Student: The target is a DUF4258 domain-containing protein from Hyphomicrobiales.

Target sequence: MLKPVVYTDHANTVLLDRGLNPASVERVLREPQWIEPDRIDPAVVRYFGAVPERDGRYLRVAAVETPVNFRIASVFLDRRARPK

Starting antibody Fv, numbered sequentially along each chain: VH: DVQLQESGPSLVKPSQTLSLTCSVTGDSITNSLWSWIRKFPGNRLEYMGYVDYSGSTRYNPSLKSRISITRDTSKNQYYLDLNSVTTEDTATYYCANMSDGYWGQGTLVTVSA VL: DIVLTQSPATLSVTPGNSVSLSCRASQSVVRPLHWYQQKSHESPRLLIKYTKFLASGIPSRFSGSGSGTDFTLSINSVETEDFGMYFCQQSYNGSFTFGGGTKLEIK

In silico complex, binder last:
Amino acid sequence: MLKPVVYTDHANTVLLDRGLNPASVERVLREPQWIEPDRIDPAVVRYFGAVPERDGRYLRVAAVETPVNFRIASVFLDRRARPK
Amino acid sequence: DVQLQESGPSLVKPSQTLSLTCSVTGDSITNSLWSWIRKFPGNRLEYMGYVDYSGSTRYNPSLKSRISITRDTSKNQYYLDLNSVTTEDTATYYCANMSDGYWGQGTLVTVSA
Amino acid sequence: DIVLTQSPATLSVTPGNSVSLSCRASQSVVRPLHWYQQKSHESPRLLIKYTKFLASGIPSRFSGSGSGTDFTLSINSVETEDFGMYFCQQSYNGSFTFGGGTKLEIK
């Protein structure tokens, strides 16, 4: 069973505004290309992965991962993101 | 290049306060989490605590009554104060940015009468 | 408090052979489990972050795996410069703790 993903109202709004599919967000969370700590909230982690259907831009998903779910804090398309 | 350098006394008497400074160059201390870690004789590492971008702190519960981490953003320095030390606080003290893997060289502090 | 238990305490290996080092958490740390190397008289050096991502400048003979409570650092074809102490460290939910370490020594 896949760990459920809980979206905030803000995250849902961004998905709609950008035409992003929740499946892309969940793929990045499950199979990130790289991960960074959030600079602001030490409980938040940033997960990165390419979105080939969006011109190869990188999706940055900020979330709190627990043993039982992901709680999405933000989603951002970032054409400048790259591994450090 | 980010560099961290610990400074302070190498000898402290029991019951006094151990005070150390970490000087940071190459990055602003308002941009990340900045930590103190110590290594005891016998090679055990203990995470002590951090100060974050806003100046808020989080401490190891075992030290919470004795530890204070502060900063001075104008000097780009952050500080460790450990109160009421005993010989069991003898250790090499490191300042570090754990997120990016930058560590100071470490400074040995001996607590002895 | 999350306790990290590393095993074995000491691991003897002939250079060229491969080894695996274990780290077990007392409760799930999910994914923020990191590995450090520390040689005598040096500061700790980050090897692996977030279970499996190689830190900058670290040779590909190092790799990490695991999830939840059970994590492994693997070193393929150990080289002489690899001998020293290895620590796991978790950063789950802003909590930071270290394991007790594994000493890797020449057989």

All structures and binding effects here are computed from modelled interfaces, not measured.

The first trial changes heavy Asn31 to Glu and light Arg31 to Lys. What happens?

Tutor: Heavy Asn31 hydrogen-bonds through its backbone to target Arg39. Light Arg31 forms a salt bridge with target Glu65, hydrogen-bonds to the Leu29 backbone and rests against Ile35 and Tyr47. The pair is predicted to bind far worse, with no reliable placement on the target. Lysine keeps the charge but lacks arginine's flat, branched tip, which may matter, though either mutation could be responsible. The start remains the reference.

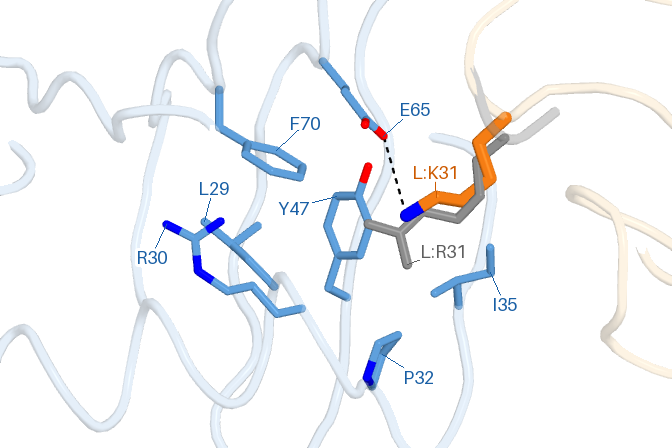
Light Arg31 to Lys near target Leu29, Ile35, Tyr47 and Glu65, with the old side chain gray, the new one orange and target residues blue. Each close-up shows one of several predicted models, with close polar atoms joined by dashes; the text goes by what most predictions agree on, which may be fewer bonds.

Student: What about light Arg31 to Tyr with light Tyr50 to Val?

Tutor: Arg31 has the contacts just described, and Tyr50, in CDR-L2, lies across target Ile35, Glu36, Pro37 and Val45. This design ranks far lower and is dropped. It has no dependable binding pose, plausibly because it gives up both a positive charge and a broad ring.

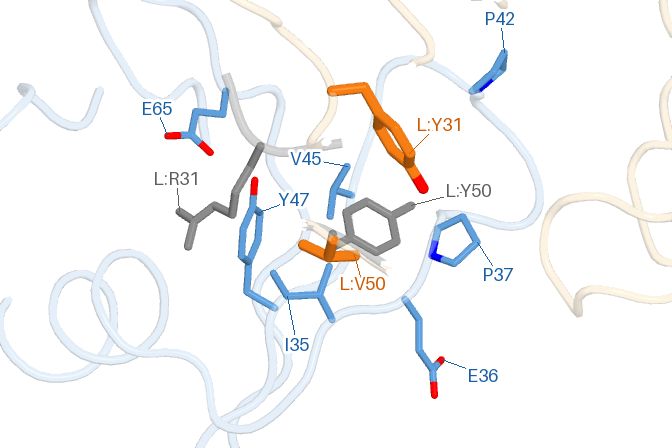
Light Arg31 to Tyr and Tyr50 to Val, overlaid on the earlier pose, near target Ile35, Pro37, Val45 and Glu65.

Student: And heavy Leu33 to Trp?

Tutor: That CDR-H1 leucine only grazes target Pro42. The mutation is predicted to stabilize the complex and becomes the reference. Trp33 lies against target Arg39, Ile40 and Pro42, hydrogen-bonds to the Asp38 backbone and pairs backbone to backbone with Arg39. Heavy Asp27 and Ser32 also engage Arg39. The larger ring probably fills space along this loop while supplying a hydrogen-bond donor that leucine's side chain lacks.

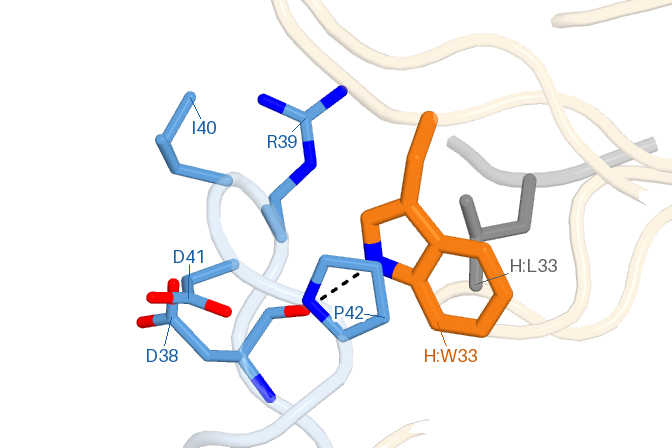
Heavy Leu33 to Trp beside target Asp38, Arg39, Ile40 and Pro42.

Student: How does light Arg31 to Asn fare alone?

Tutor: In this reference, the arginine links target Glu65, Ile35 and the Leu29 backbone. Replacing it is predicted to be very harmful, so it stays. Asparagine merely brushes Ile35 and Glu65, and light Phe96 loses target Pro42. This isolates the importance of Arg31: a short, neutral side chain apparently cannot supply its reach and charge.

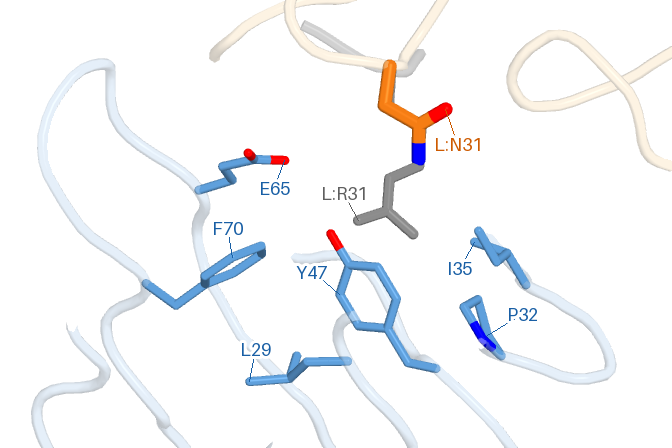
Light Arg31 to Asn near target Leu29, Ile35 and Glu65.

Student: Next is heavy Tyr53 to His with heavy Ser99 to Val.

Tutor: Tyr53 in CDR-H2 sits against target Ile40, and Ser99 in CDR-H3 against Pro37. The pair scores above the reference and replaces it. His53 keeps Ile40, while Val99 touches both Pro37 and Arg39, although heavy Asp27 and Ser32 lose their hold on Arg39. Valine may suit the nonpolar proline ring and arginine stem, but the credit cannot be divided between the mutations.

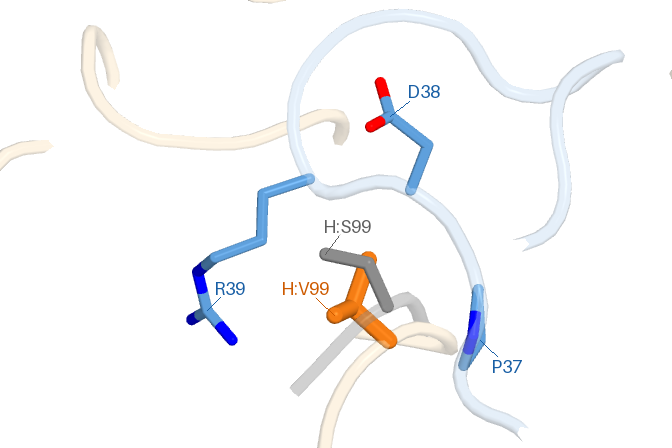
Heavy Ser99 to Val beside target Pro37 and Arg39.

Student: What of heavy Asn31 to Ser with light Pro32 to Arg?

Tutor: Asn31 now has only a glancing contact with target Arg39, and Pro32 in CDR-L1 has no consistent partner. The design is predicted to bind better, and both mutations carry forward in a new reference. Ser31 skims target Arg39 and Ile40. Arg32 hydrogen-bonds to the backbone of Pro42 and Ala43 and leans on Val45. A long donor reaching backbone carbonyls is an attractive explanation, though serine may contribute too.

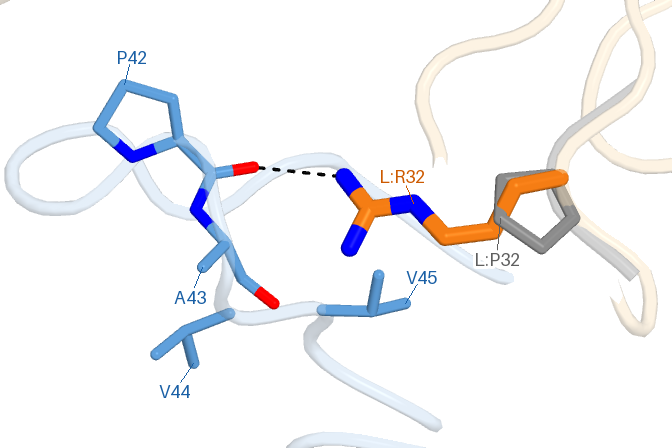
Light Pro32 to Arg near target Pro42, Ala43 and Val45.

Student: Suppose we change heavy Asp100 to Ser and light Tyr50 to Arg.

Tutor: Asp100 makes a salt bridge with target Arg39, and Tyr50 covers Ile35, Glu36, Pro37 and Val45. The changes are predicted to destabilize the complex severely and are discarded. Ser100 has no lasting contact. Arg50 keeps Ile35 and Val45 and bonds with Tyr47 and Glu65, but leaves Glu36 and Pro37, while light Arg31 loses its Leu29 hydrogen bond. The new polar contacts seem unable to repay the lost bridge and ring.

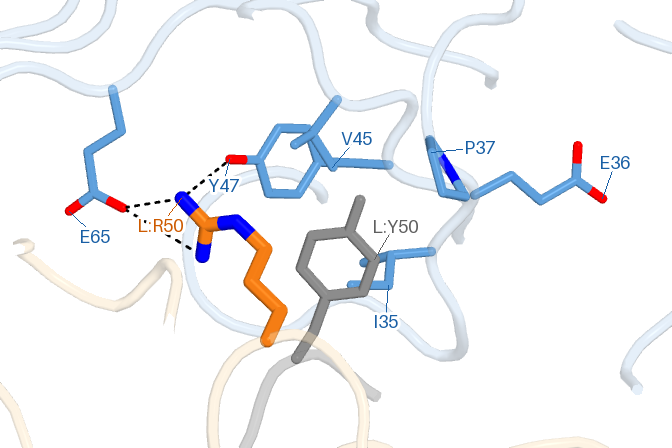
Light Tyr50 to Arg among target Ile35, Pro37, Val45, Tyr47 and Glu65.

Student: And light Tyr50 to Phe with light Phe96 to Tyr?

Tutor: Tyr50 covers that same patch, and Phe96 in CDR-L3 meets target Pro42. The pair ranks about level with the reference, which stays. Phe50 keeps all the tyrosine's partners, suggesting that the ring matters more than the hydroxyl. Tyr96 touches Pro42 only lightly, at no evident cost.

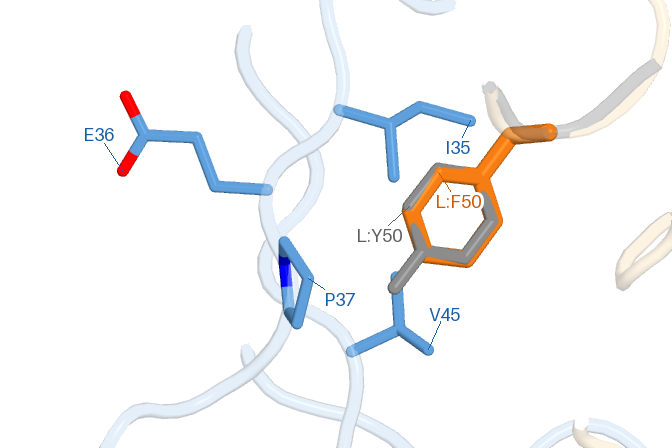
Light Tyr50 to Phe against target Ile35, Glu36, Pro37 and Val45.

Student: What if heavy Ser54 to Asp accompanies light Tyr50 to Phe?

Tutor: Ser54 has no regular target contact, unlike Tyr50 on its patch around target Ile35. The combination is predicted to be harmless but no improvement, and is not kept. Phe50 preserves the packing, and Asp54 finds no partner for its charge.

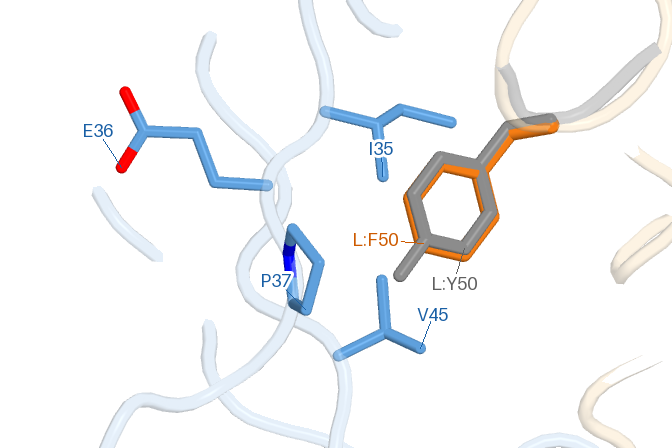
Light Tyr50 to Phe near target Ile35, Glu36, Pro37 and Val45.

Student: How about light Val30 to Ser with light Arg31 to Ile?

Tutor: Val30 rests on target Glu65, Thr66 and Pro67, while Arg31 bonds with Glu65 and the Leu29 backbone. This variant scores below the reference and is dropped. Ser30 hydrogen-bonds to Glu65, but Ile31 only grazes Ile35 and Tyr47. Light Tyr92 gains target Lys3 and Glu65, while light Arg32, Phe53 and Phe96 each lose a contact. The missing salt bridge is a likely cause, perhaps along with valine's lost packing.

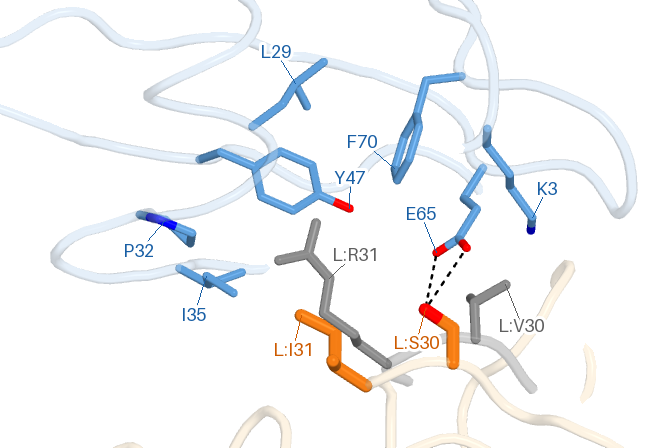
Light Arg31 to Ile and Val30 to Ser near target Leu29, Ile35, Tyr47 and Glu65.

Student: What happens with light Tyr50 to Phe and light Tyr92 to Phe?

Tutor: Tyr50 spans its patch from target Ile35 to Val45, and Tyr92 in CDR-L3 lies against Pro67. Predicted binding is essentially unchanged, so the reference holds. Both rings keep their partners, and light Arg32 adds packing with target Ala43. Neither hydroxyl appears necessary.

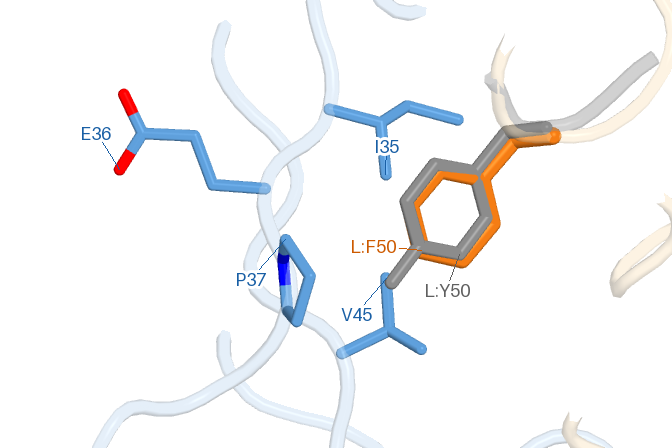
Light Tyr50 to Phe beside target Ile35, Glu36, Pro37 and Val45.

Student: And heavy Asp52 to Leu?

Tutor: This CDR-H2 aspartate just brushes target Ile40. The mutation is predicted to be neutral and is not adopted. Leu52 reaches target Pro42, and light Arg32 settles against Ala43. Other binder residues already surround Pro42, so more packing there may add little.

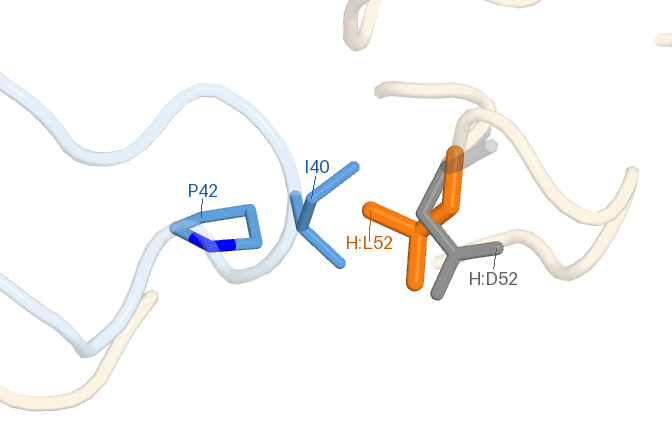
Heavy Asp52 to Leu near target Ile40 and Pro42.

Student: What does light Tyr92 to Phe do by itself?

Tutor: The tyrosine's partner is target Pro67. The variant scores about the same, leaving the reference in place. Phe92 keeps that contact, as expected if the ring face does the work against proline.

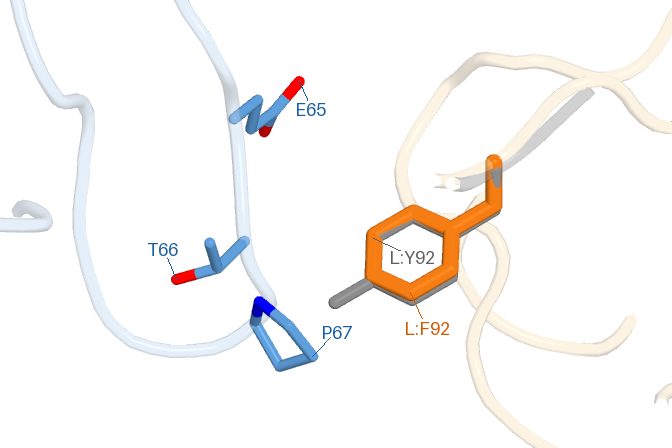
Light Tyr92 to Phe beside target Pro67.

Student: And heavy Asp52 to Leu combined with light Tyr50 to Phe?

Tutor: Asp52 skims target Ile40, and Tyr50 covers Ile35, Glu36, Pro37 and Val45. Together the mutations rank no higher or lower to speak of, and neither is kept. Leu52 again meets Pro42, Phe50 holds the patch, and light Arg32 gains Ala43. Pairing them reveals no hidden benefit.

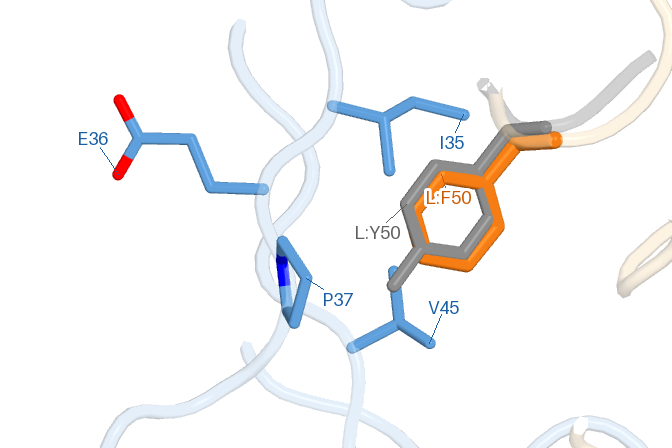
Light Tyr50 to Phe with target Ile35, Glu36, Pro37 and Val45.

Student: Now heavy Asp100 to Glu with light Ser28 to Gly?

Tutor: Asp100 pairs with target Arg39, and Ser28 lightly touches Pro67. The design is predicted to bind worse and is set aside. Gly28 loses its faint contact, but Glu100 keeps the salt bridge and heavy Ser31 gains hydrogen bonds to Arg39, so the contacts do not explain the drop well. A longer acid or a more flexible glycine loop could each carry a cost.

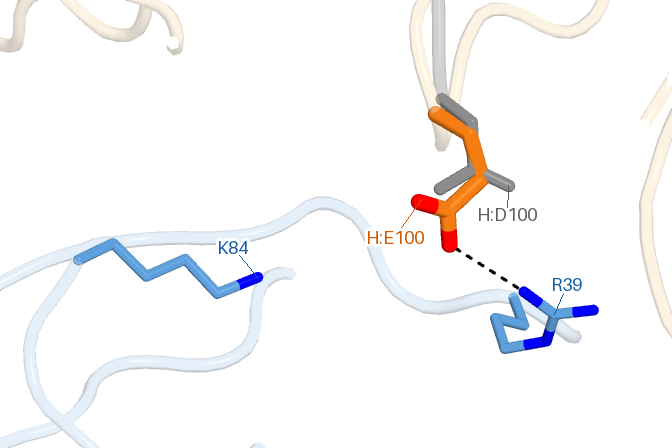
Heavy Asp100 to Glu near target Arg39 and Lys84.

Student: What about heavy Arg58 to Val with light Tyr50 to Phe?

Tutor: Arg58 makes no sustained target contact, while Tyr50 occupies its usual patch around target Ile35. The pair is predicted to leave stability about the same, and the reference stands. Val58 also stays off the target, and Phe50 keeps its partners. Light Arg32 gains target Ala43 as light Phe96 loses Pro42. Position 58 seems peripheral.

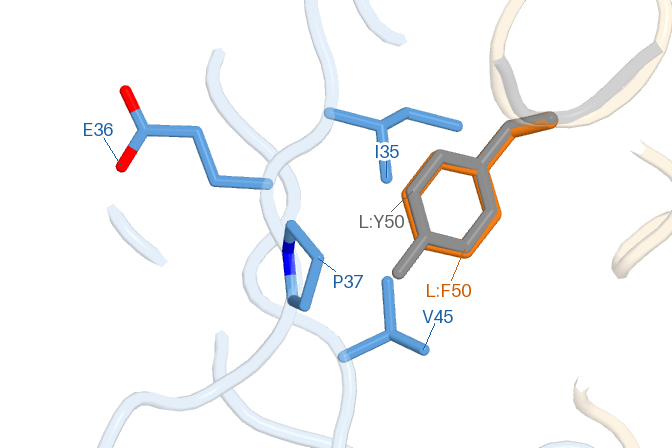
Light Tyr50 to Phe facing target Ile35, Glu36, Pro37 and Val45.

Student: And heavy Tyr50 to His with heavy Val99 to Phe?

Tutor: The heavy chain's Tyr50 touches target Pro42, and Val99 sits against Pro37 and Arg39. This pair ranks lower and is not retained. His50 loses contact, while Phe99 keeps valine's partners. Heavy Trp33 loses its hydrogen bond to target Asp38, light Arg32 loses Val45 and light Tyr50 loses Glu36, though light Ser28 gains Pro67. The bulky phenylalanine may displace the target loop, or the smaller histidine may leave it unsupported.

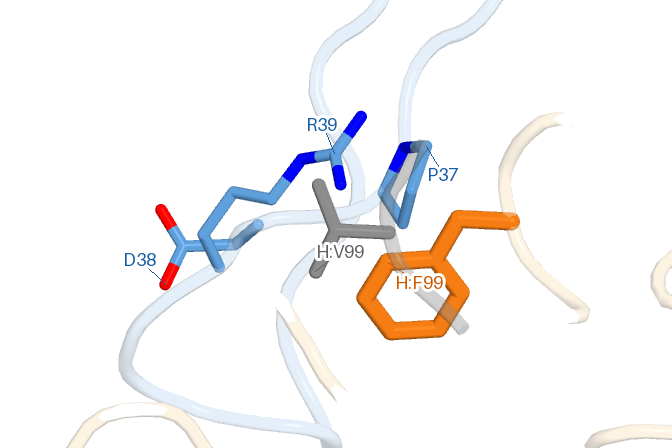
Heavy Val99 to Phe beside target Pro37, Asp38 and Arg39.

Student: What about heavy Ser32 to Ala with light Phe53 to Tyr?

Tutor: Ser32 grazes target Arg39, and Phe53 in CDR-L2 lies along Pro32, Gln33, Trp34 and Ile35. The result scores on a par with the reference and is not adopted. Ala32 still grazes Arg39. Tyr53 gains a hydrogen bond to the Pro32 backbone but gives up Gln33, possibly an even trade. Small gains at heavy Ser31 and light Arg32 do not tip the balance.

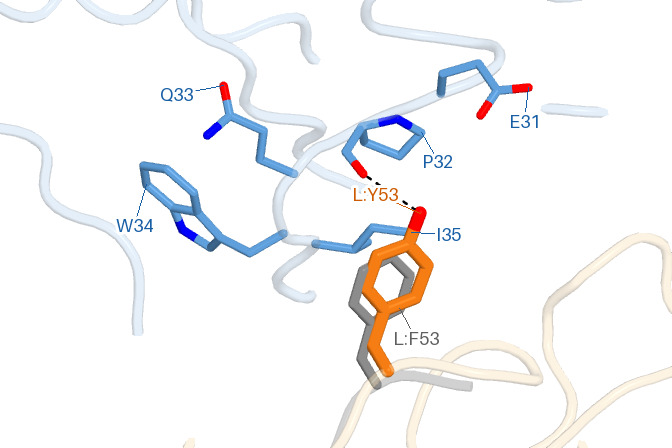
Light Phe53 to Tyr along target Pro32, Gln33, Trp34 and Ile35.

Student: Which design is best overall?

Tutor: The one carrying heavy Asn31 to Ser, Leu33 to Trp, Tyr53 to His and Ser99 to Val, plus light Pro32 to Arg. It is predicted to bind far better than the start, with a confidently modelled interface.

Final sequences: VH: DVQLQESGPSLVKPSQTLSLTCSVTGDSITSSWWSWIRKFPGNRLEYMGYVDHSGSTRYNPSLKSRISITRDTSKNQYYLDLNSVTTEDTATYYCANMVDGYWGQGTLVTVSA VL: DIVLTQSPATLSVTPGNSVSLSCRASQSVVRRLHWYQQKSHESPRLLIKYTKFLASGIPSRFSGSGSGTDFTLSINSVETEDFGMYFCQQSYNGSFTFGGGTKLEIK

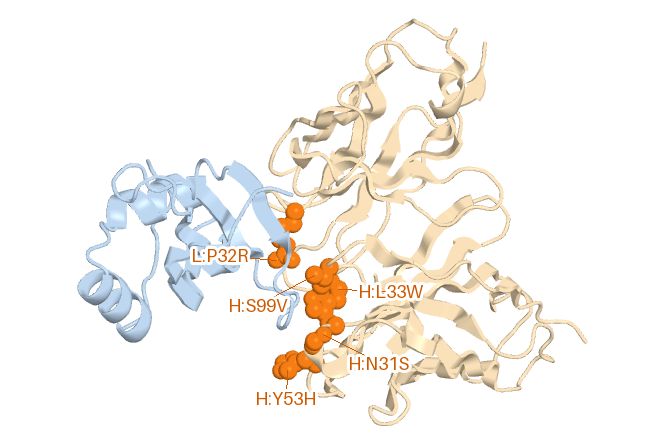
The whole final complex, with the target pale blue, the binder pale orange and side chains that differ from the start as orange spheres.

Student: So what does this target want from a binder?

Tutor: The predictions favor arginine at light 31, bridging target Glu65 and the Leu29 backbone, with light Val30 alongside on Glu65 to Pro67. They favor aromatic rings at light 50 and 53 over the stretch around target Ile35, and at light 92 against Pro67. Either tyrosine or phenylalanine serves at these positions.

Along the target loop from Pro37 to Ala43, they favor heavy Trp33 for packing and backbone hydrogen bonding, and heavy Asp100 opposite Arg39. Heavy Tyr50 and light Phe96 flank Pro42. Compact heavy Val99, heavy His53 on Ile40 and light Arg32 reaching the loop's backbone also belong to the favored design, though each arrives with a second mutation.

Above all, avoid replacing light Arg31, since every variant without it ranks lower. Paired mutations also caution against removing the ring at light 50, altering heavy Asp100, or enlarging heavy 99 while shrinking heavy 50. The substitutions tried at heavy 52, 54 and 58 bring no predicted gain.